# Reading a minibinder interface on a DjlA-like domain

The target is a protein from Alcanivoracaceae bacteria that contains a co-chaperone DjlA N-terminal domain. Its sequence here may cover just one domain.

Target: MLKPLLDNLFGRAGRADAEPVDLRRAAAALLYEVARADGDLDTQELATLMDGLQTRWQLDDDAVRSLLDEAREEAEGATDYFQFTRPLRDHWSAEQRAALIEDMWAIAHADGQTHPREEFVIRKVADLLYVPHSVFIRARHSASG

The site is mostly helical, with nonpolar patches set among charged side chains. A 73-residue minibinder meets it through its first helix.

Starting binder: SEEERVKREFLKQVKAFDYIKEEKGLDDMSEEEYYEAMKKLLKEVLKKLGLDDSAYEKYKKYMLEVIKKRFAQ

Modelled complex:
């Protein structure tokens, strides 16, 4: 389910060779924040994240690890989400921004449970990306099954 | 197919597992330690996909391939 959705939404919005590196890095940093929201990385959540990045930008294993390293460093050094959400808000379509929220929920629900810290991160990012509440709610319901 | 779903999901989780261990400086596992970790991981994948422990023997080959590749010289 998640993989075909990622292919449809991210693939239509841009190709790996057309997407600026800073936009890919910003999106990856936000997705990483969800995966680490409870303090430690969860293998199932990170697997979902890595697969999404590889599918979205057609990355091989070395490239996804490099992107993830960059995203981790930026996320761990950041004091708020604005540095990541602003370029996405300015350059991505409403559909692309909604798809990111859907991906965040898919990561959060990868182990069958969503924790309050993960929901907090997703809600804050959706607000900063101007994702409508109805879209946010639908994305949450879609991820939970 | 079930086999394609198991292989795909297991390999995805192996990549994530290896990344986490490398980032924490814990990637110096012995072959025996890695074997036990991969066994646990495969069983978790089977549970996630709704398969019981009887499927472990059927799909153990993917675990053994991963271990062989990691410790090959």
């Amino acid at each position: 389910m998640l993989k075909p959705l990622l292919d449809n939404l991210f693939g239509r919005a841009g190709r790996a060779d057309a997407e600026p590196v800073d936009l890919r890095r910003a999106a990856a940093a936000l997705l990483y924040e969800v995966a680490r929201a409870d303090g430690d990385l969860d293998t199932q959540e990170l697997a979902t994240l890595m697969d999404g990045l590889q599918t979205r930008w057609q990355l091989d294993d070395d490239a996804v690890r490099s992107l993830l390293d960059e995203a981790r460093e930026e996320a761990e050094g950041a004091t708020d989400y604005f540095q990541f959400t602003r370029p996405l808000r300015d350059h991505w379509s409403a559909e692309q921004r909604a798809a990111l929220i859907e991906d965040m929920w898919a990561i959060a629900h990868a182990d069958g449970q969503t924790h309050p810290r993960e929901e907090f991160v997703i809600r804050k990012v959706a607000d900063l990306l101007y994702v409508p509440h109805s879209v946010f709610i639908r994305a949450r319901h879609s991820a939970s099954g | 197919s079930e086999e394609e779903r198991v292989k795909r999901e297991f390999l995805k989780q192996v990549k994530a597992f290896d990344y986490i261990k490398e980032e924490k400086g814990l990637d110096d596992m012995s072959e025996e330690e890695y074997y036990e970790a991969m066994k646990k991981l495969l069983k978790e994948v089977l549970k996630k996909l709704g398969l019981d422990d009887s499927a472990y023997e059927k799909y153990k080959k993917y675990m053994l391939e991963v271990i062989k590749k990691r410790f090959a010289q």

On the target, Leu41, Thr43, Leu46, Ala47 and Leu68 offer surface to pack against, bordered by the acidic Asp51, Asp61 and Asp69 and the basic Arg65 and Arg72. All structures and binding effects described here come from computation, not from experiment.

Every change is made in the binder. Each mutant is built from the incumbent, the best design so far, and compared with it.

## Helix 2 and the face of helix 1

E44Q removes the charge from the binder's Glu44, a helix 2 residue with no lasting target contact. The change is predicted to be neutral, and the starting design remains the incumbent. The new glutamine only grazes the target's own Gln44. Elsewhere, binder Lys24 gains a salt bridge to target Asp40 and binder Ala16 loses touch with target Thr43, to no net effect.

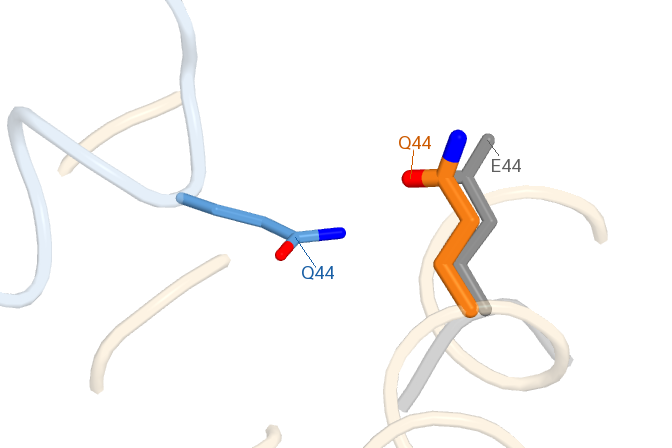
E44Q beside the target's Gln44, with the old side chain in gray, the new one in orange and target residues in blue. These views use one predicted model apiece and draw its polar contacts as dashes; the text goes by what most predictions agree on, which may be fewer bonds.

A16F puts an aromatic ring in place of the binder's Ala16, which nestles against target Thr43, Leu46 and Ala47. This is predicted to impair binding severely. The mutant cannot be placed on the target with confidence, so there are no new contacts to read. Probably the helix lies too close here to leave room for a ring.

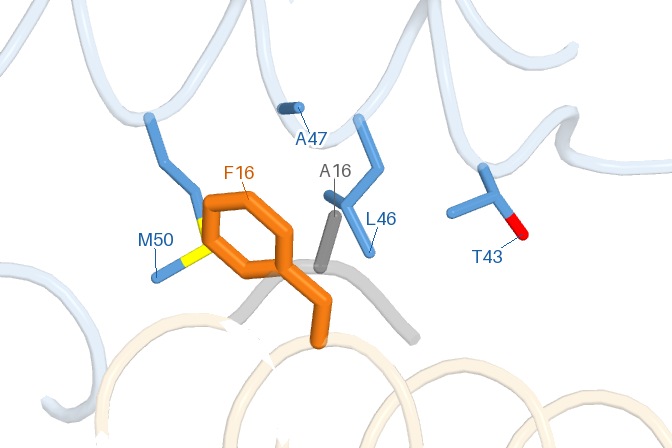
A16F with target Thr43, Leu46, Ala47 and Met50.

K15N and Y19R come together. Binder Lys15 hydrogen-bonds to target Gln54 and forms a salt bridge with Asp61, while binder Tyr19 lies on target Leu46 and Leu68 and hydrogen-bonds to Asp69 and Arg72. Predicted binding is greatly reduced, and no reliable arrangement of the complex emerges. Trading a ring for a positive charge near two leucines and two arginines is a plausible cause, though the pair cannot be separated.

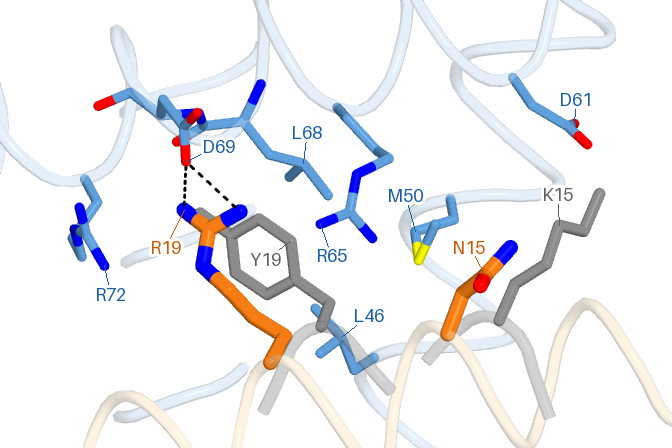
Y19R and K15N with target Leu46, Asp61, Arg65, Leu68, Asp69 and Arg72.

Next are R8F and K12E. The binder's Arg8 has no consistent target contact, whereas its Lys12 rests against target Asp51 in a salt bridge. The pair is predicted to be strongly deleterious. Phe8 hardly reaches Asp51, and Glu12 now sets a negative charge beside it. That repulsion is the likelier culprit, and a new salt bridge from binder Lys24 to target Asp40 does not make up the loss.

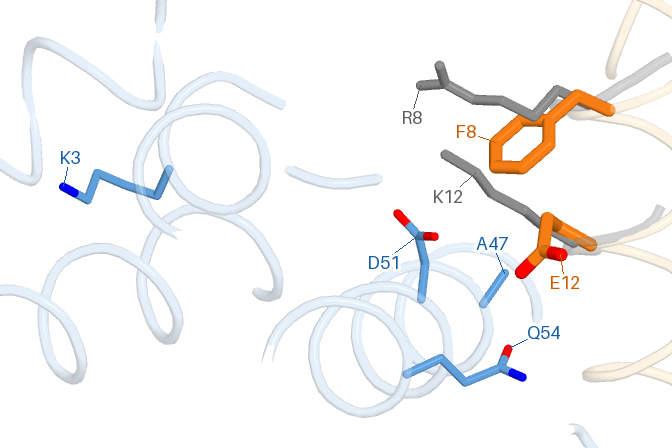
K12E and R8F with target Ala47, Asp51 and Gln54.

Q13H replaces the binder glutamine lying against target Gln44 and Ala47, while Y19F removes the hydroxyl from Tyr19, the hydrogen-bonding partner of target Asp69 and Arg72. This mutant is expected to reduce affinity sharply. His13 keeps the glutamine's contacts and Phe19 sits on target Leu46, Arg65 and Leu68, but the tyrosine's hydrogen bonds vanish, as does binder Ala16's contact with target Thr43. The hydroxyl probably matters, although the histidine may share the blame.

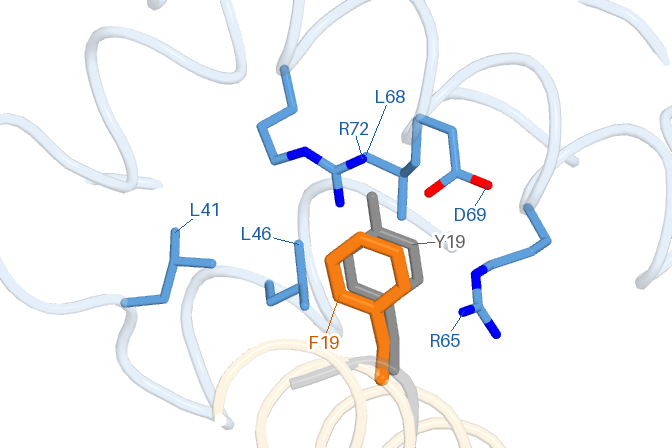
Y19F with target Leu46, Arg65, Leu68, Asp69 and Arg72.

## The charged edges and the middle of the site

E23R reverses the charge of binder Glu23, which leans on target Arg72 and forms a salt bridge with it, but also sits near the like-charged Asp69. Predicted binding is unchanged. Arg23 pairs with Asp69 and now lies close to the positive Arg65 and Arg72. On this mixed patch, either charge seems to buy attraction at the price of repulsion.

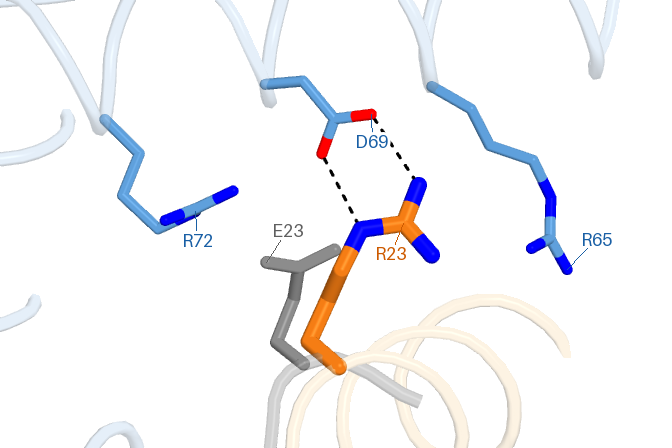
E23R with target Arg65, Asp69 and Arg72.

K12R alters the binder's salt-bridge partner for target Asp51, and E23T removes the glutamate between target Asp69 and Arg72. Together they are predicted to be neutral. Arg12 lies against target Ala47 and Asp51 and hydrogen-bonds to Thr48, while Thr23 still touches Arg72. The original salt bridges are gone, perhaps offset by the new contacts and the relief of repulsion at Asp69.

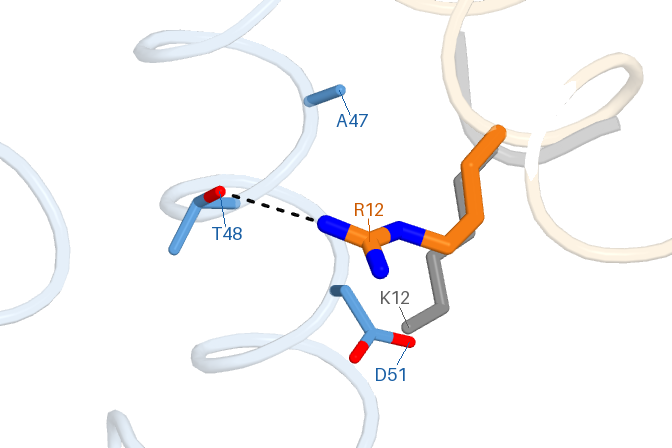
K12R with target Ala47, Thr48 and Asp51.

A16V enlarges the alanine facing target Thr43, Leu46 and Ala47, and E22L replaces the binder glutamate that pairs with target Arg65. The combination is predicted to diminish binding drastically, leaving the binder's position uncertain. Valine is branched close to the backbone and less suited to helices than alanine, so crowding at position 16 is a reasonable guess. A contribution from Leu22 cannot be excluded.

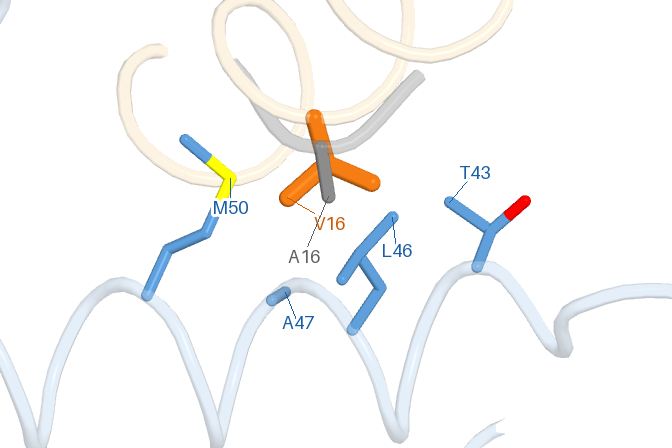
A16V with target Thr43, Leu46, Ala47 and Met50.

I20Q makes a polar residue of binder Ile20, which sits against target Leu41, Thr43 and Leu46. It comes with E23K, at the glutamate paired with target Arg72. The mutant is predicted to impair binding. Gln20 still touches both leucines and hydrogen-bonds to Thr43 and the Leu41 backbone, while Lys23 pairs with Asp69 near the like-charged Arg72.

Binder Lys15 and Tyr19 also pick up target Met50, but Tyr19 leaves Leu46 and Ala16 leaves Thr43. Since arginine at 23 is tolerated, the likelier cost is the glutamine, whose hydrogen bonds may not replace isoleucine's nonpolar fit.

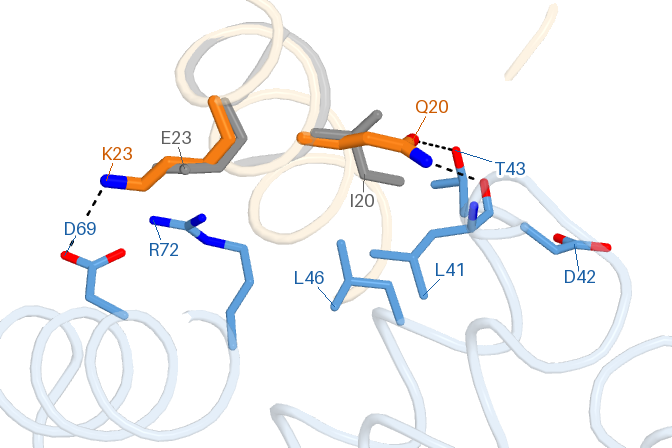
I20Q and E23K with target Leu41, Thr43, Leu46, Asp69 and Arg72.

Q13R and A16L lengthen two binder side chains, one touching target Gln44 and Ala47, the other Thr43, Leu46 and Ala47. Predicted binding is greatly reduced, and the complex has no dependable modelled geometry. Arg13 is not tested alone, but the result echoes the other enlargements of Ala16 and again suggests a lack of space.

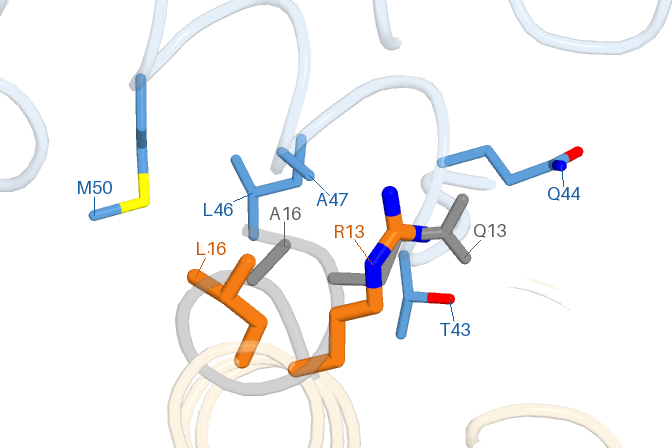
A16L and Q13R with target Thr43, Gln44, Leu46, Ala47 and Met50.

E23L puts a nonpolar side chain where binder Glu23 pairs with target Arg72 and sits near Asp69. The change is predicted to improve binding, and this mutant becomes the incumbent. Leu23 keeps the contact with Arg72, giving up both the salt bridge and the repulsion. Arginine has a long hydrocarbon stem, and leucine may cover it better than the small threonine does, without the conflict a charged residue meets here.

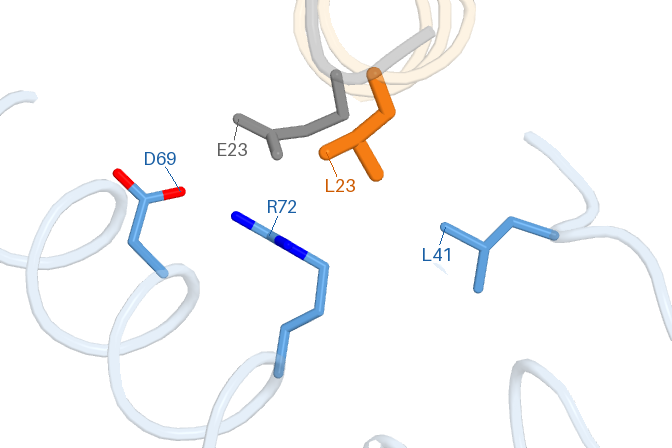
E23L with target Leu41, Asp69 and Arg72.

## Around Arg65 and Gln44

Y19W enlarges the ring of binder Tyr19, which in the incumbent touches target Leu46, Arg65, Leu68 and Asp69 and hydrogen-bonds to Asp69 and Arg72. It is expected to reduce affinity. Trp19 reaches target Tyr32, lies against Arg72 and keeps the hydrogen bond to Asp69, while binder Lys48 gains one to the backbone of target Ala110. The hydrogen bond to Arg72 is lost, however. As with phenylalanine, a ring without tyrosine's hydroxyl seems a poorer match.

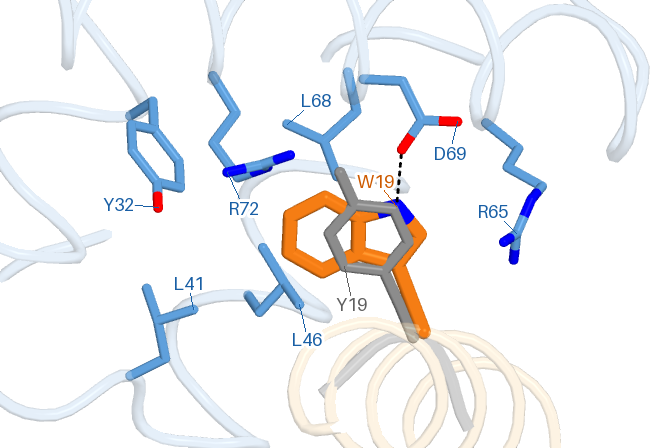
Y19W with target Tyr32, Leu46, Arg65, Leu68, Asp69 and Arg72.

K15M removes the charge from binder Lys15, the partner of target Gln54 and Asp61. Predicted binding is unchanged. Met15 settles against target Met50, Asp61 and Val64, so nonpolar contact apparently compensates for the lost polar bonds.

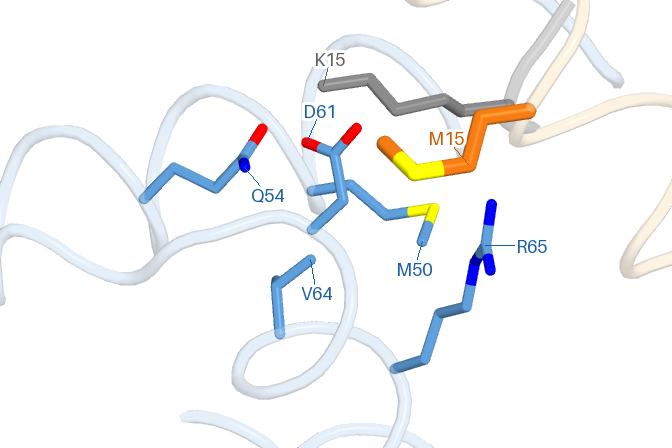
K15M with target Met50, Gln54, Asp61 and Val64.

E22D shortens the binder's acidic partner for target Arg65. The change is predicted to be neutral. Asp22 still makes the salt bridge, probably helped by arginine's flexibility, although binder Lys15 fits less closely against target Asp61.

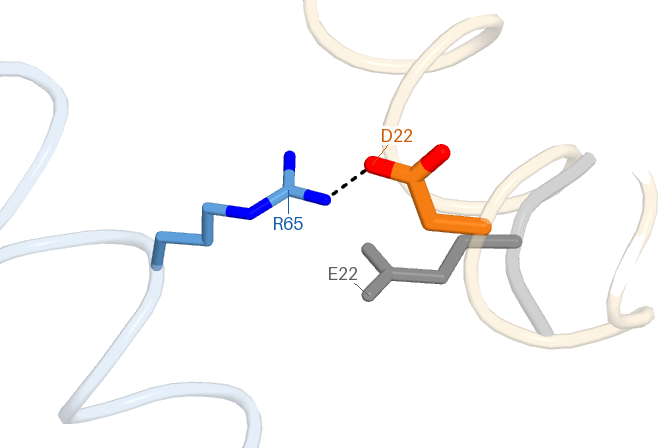
E22D with target Arg65.

Q13K replaces the glutamine resting on target Gln44, and F17W enlarges binder Phe17, which just brushes target Thr43. The pair is expected to leave affinity about the same. Lys13 touches Thr43 and Gln44 and hydrogen-bonds to the latter, while Trp17 makes fuller contact with Thr43. These additions may be too exposed to water to count for much.

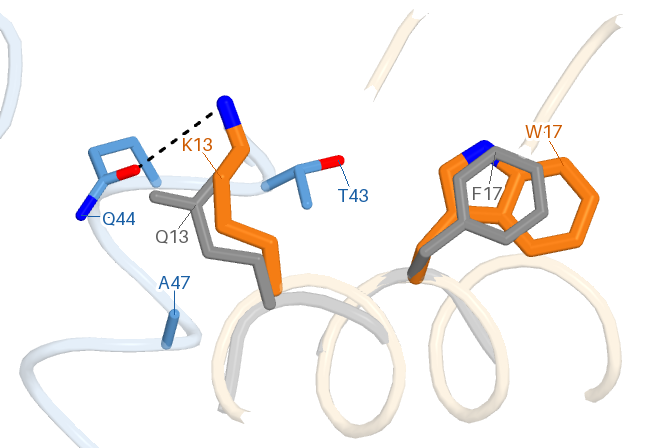
Q13K and F17W with target Thr43, Gln44 and Ala47.

K15Y and E22W put rings in place of the binder's salt-bridge partners for target Asp61 and Arg65. Predicted binding is essentially unchanged. Tyr15 lies against target Met50 and Arg65, and Trp22 only skims Arg72. Binder Tyr19 shifts from Arg65 to Arg72, Lys12 reaches Met50, and Glu9 nears the like-charged Asp51. Neither salt bridge appears essential, at least when other contacts fill in.

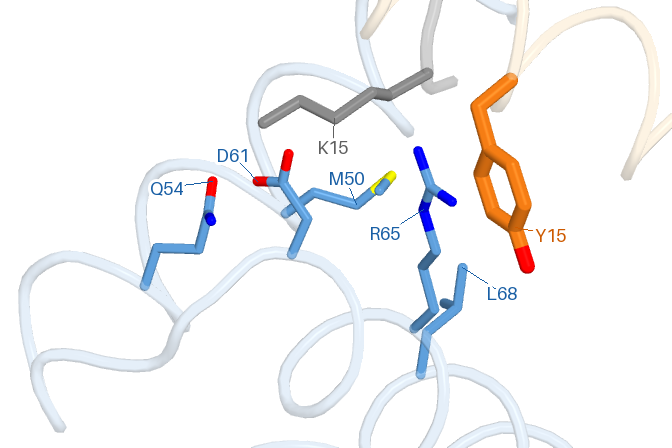
K15Y with target Met50, Gln54, Asp61 and Arg65.

## Helix 2 and the rim near Thr43

Y35K and K43L change two residues in the binder's second helix, neither in sustained contact with the target. The pair is predicted to boost binding, and this mutant becomes the incumbent. Lys35 and Leu43 make no lasting target contact either, so the interface does not explain the gain. An effect on the binder's own fold is possible, and neither change can take the credit alone.

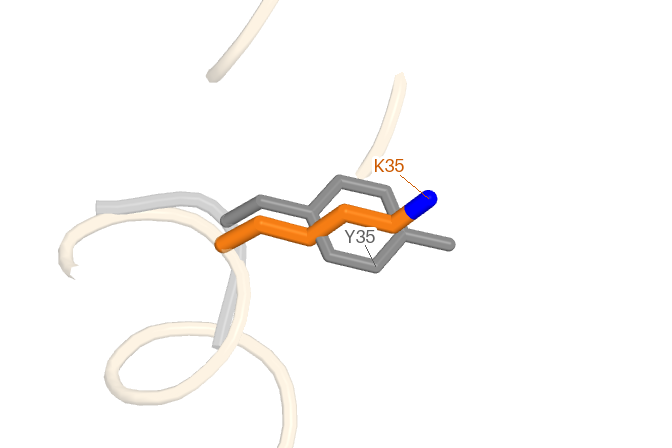
Y35K, with no target residue close enough to be drawn.

Q13A trims the binder glutamine that lies against target Gln44 and Ala47. The change is predicted to be neutral, and the incumbent stays. Ala13 makes only glancing contact with target Thr43, Gln44 and Ala47, suggesting that the longer side chain contributes little.

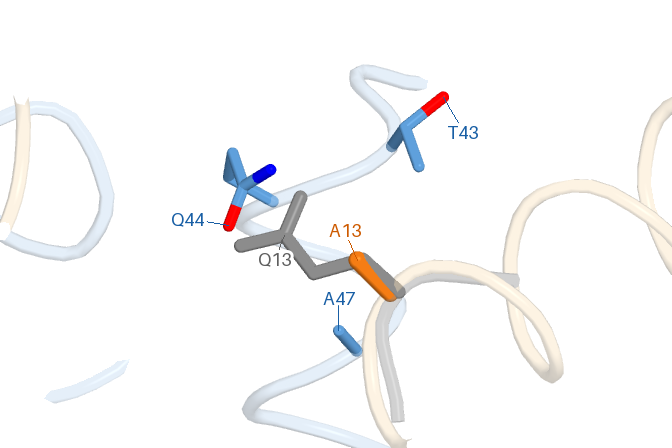
Q13A with target Thr43, Gln44 and Ala47.

The same Q13A change, removing the glutamine beside target Gln44 and Ala47, is paired with F17Y, which adds a hydroxyl to the ring brushing target Thr43. Predicted binding is unchanged. Ala13 and Tyr17 both touch the target only lightly, consistent with a permissive rim.

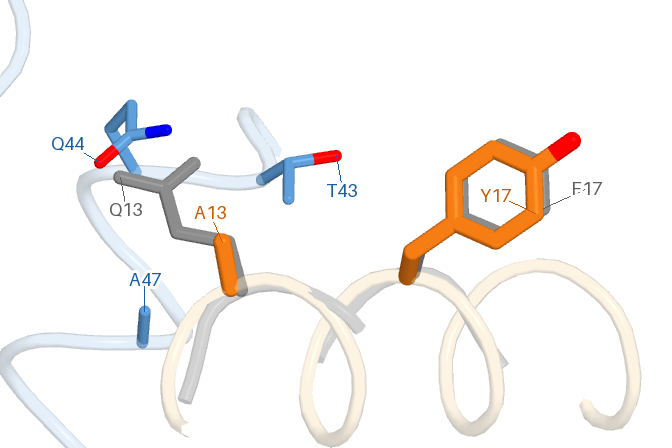
Q13A and F17Y with target Thr43, Gln44 and Ala47.

## What this target wants

The best design carries E23L, Y35K and K43L. It is predicted to bind better than the starting design, and its interface is modelled with confidence.

Final binder: SEEERVKREFLKQVKAFDYIKELKGLDDMSEEEYKEAMKKLLLEVLKKLGLDDSAYEKYKKYMLEVIKKRFAQ

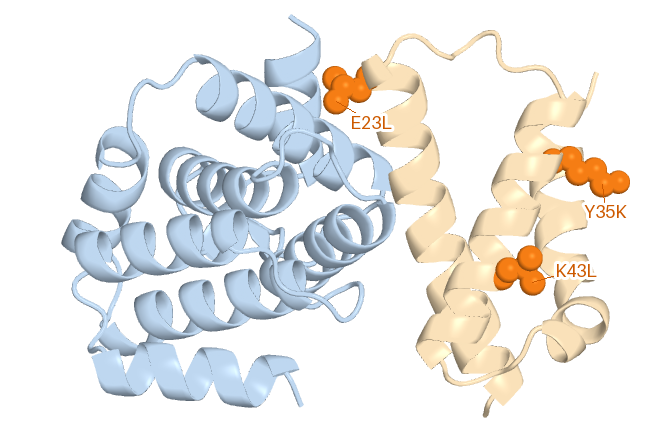
The final complex, with the target in pale blue, the binder in pale orange and the side chains that differ from the start as orange spheres.

The predictions favor an interface built on binder positions 16, 19 and 20. Position 16 needs to stay small, with alanine against target Thr43, Leu46 and Ala47. Position 19 prefers tyrosine, whose ring covers target Leu46 and Leu68 while it hydrogen-bonds to Asp69 and Arg72. Position 20 appears to want a nonpolar side chain such as isoleucine beside target Leu41 and Leu46.

At the edges, the predictions favor a positive residue at binder position 12, facing target Asp51, and leucine at 23, against target Arg72. Binder positions 13, 15, 17 and 22 accept several kinds of side chain, though none tried brings a predicted gain. Lys35 and Leu43 are favored as a pair, for reasons the contacts do not show.

The changes to avoid are added bulk at 16, replacement of Tyr19 and, on the evidence of double mutants only, a polar residue at 20 or an acid at 12. A charge of either sign at 23 is predicted to do less well than leucine.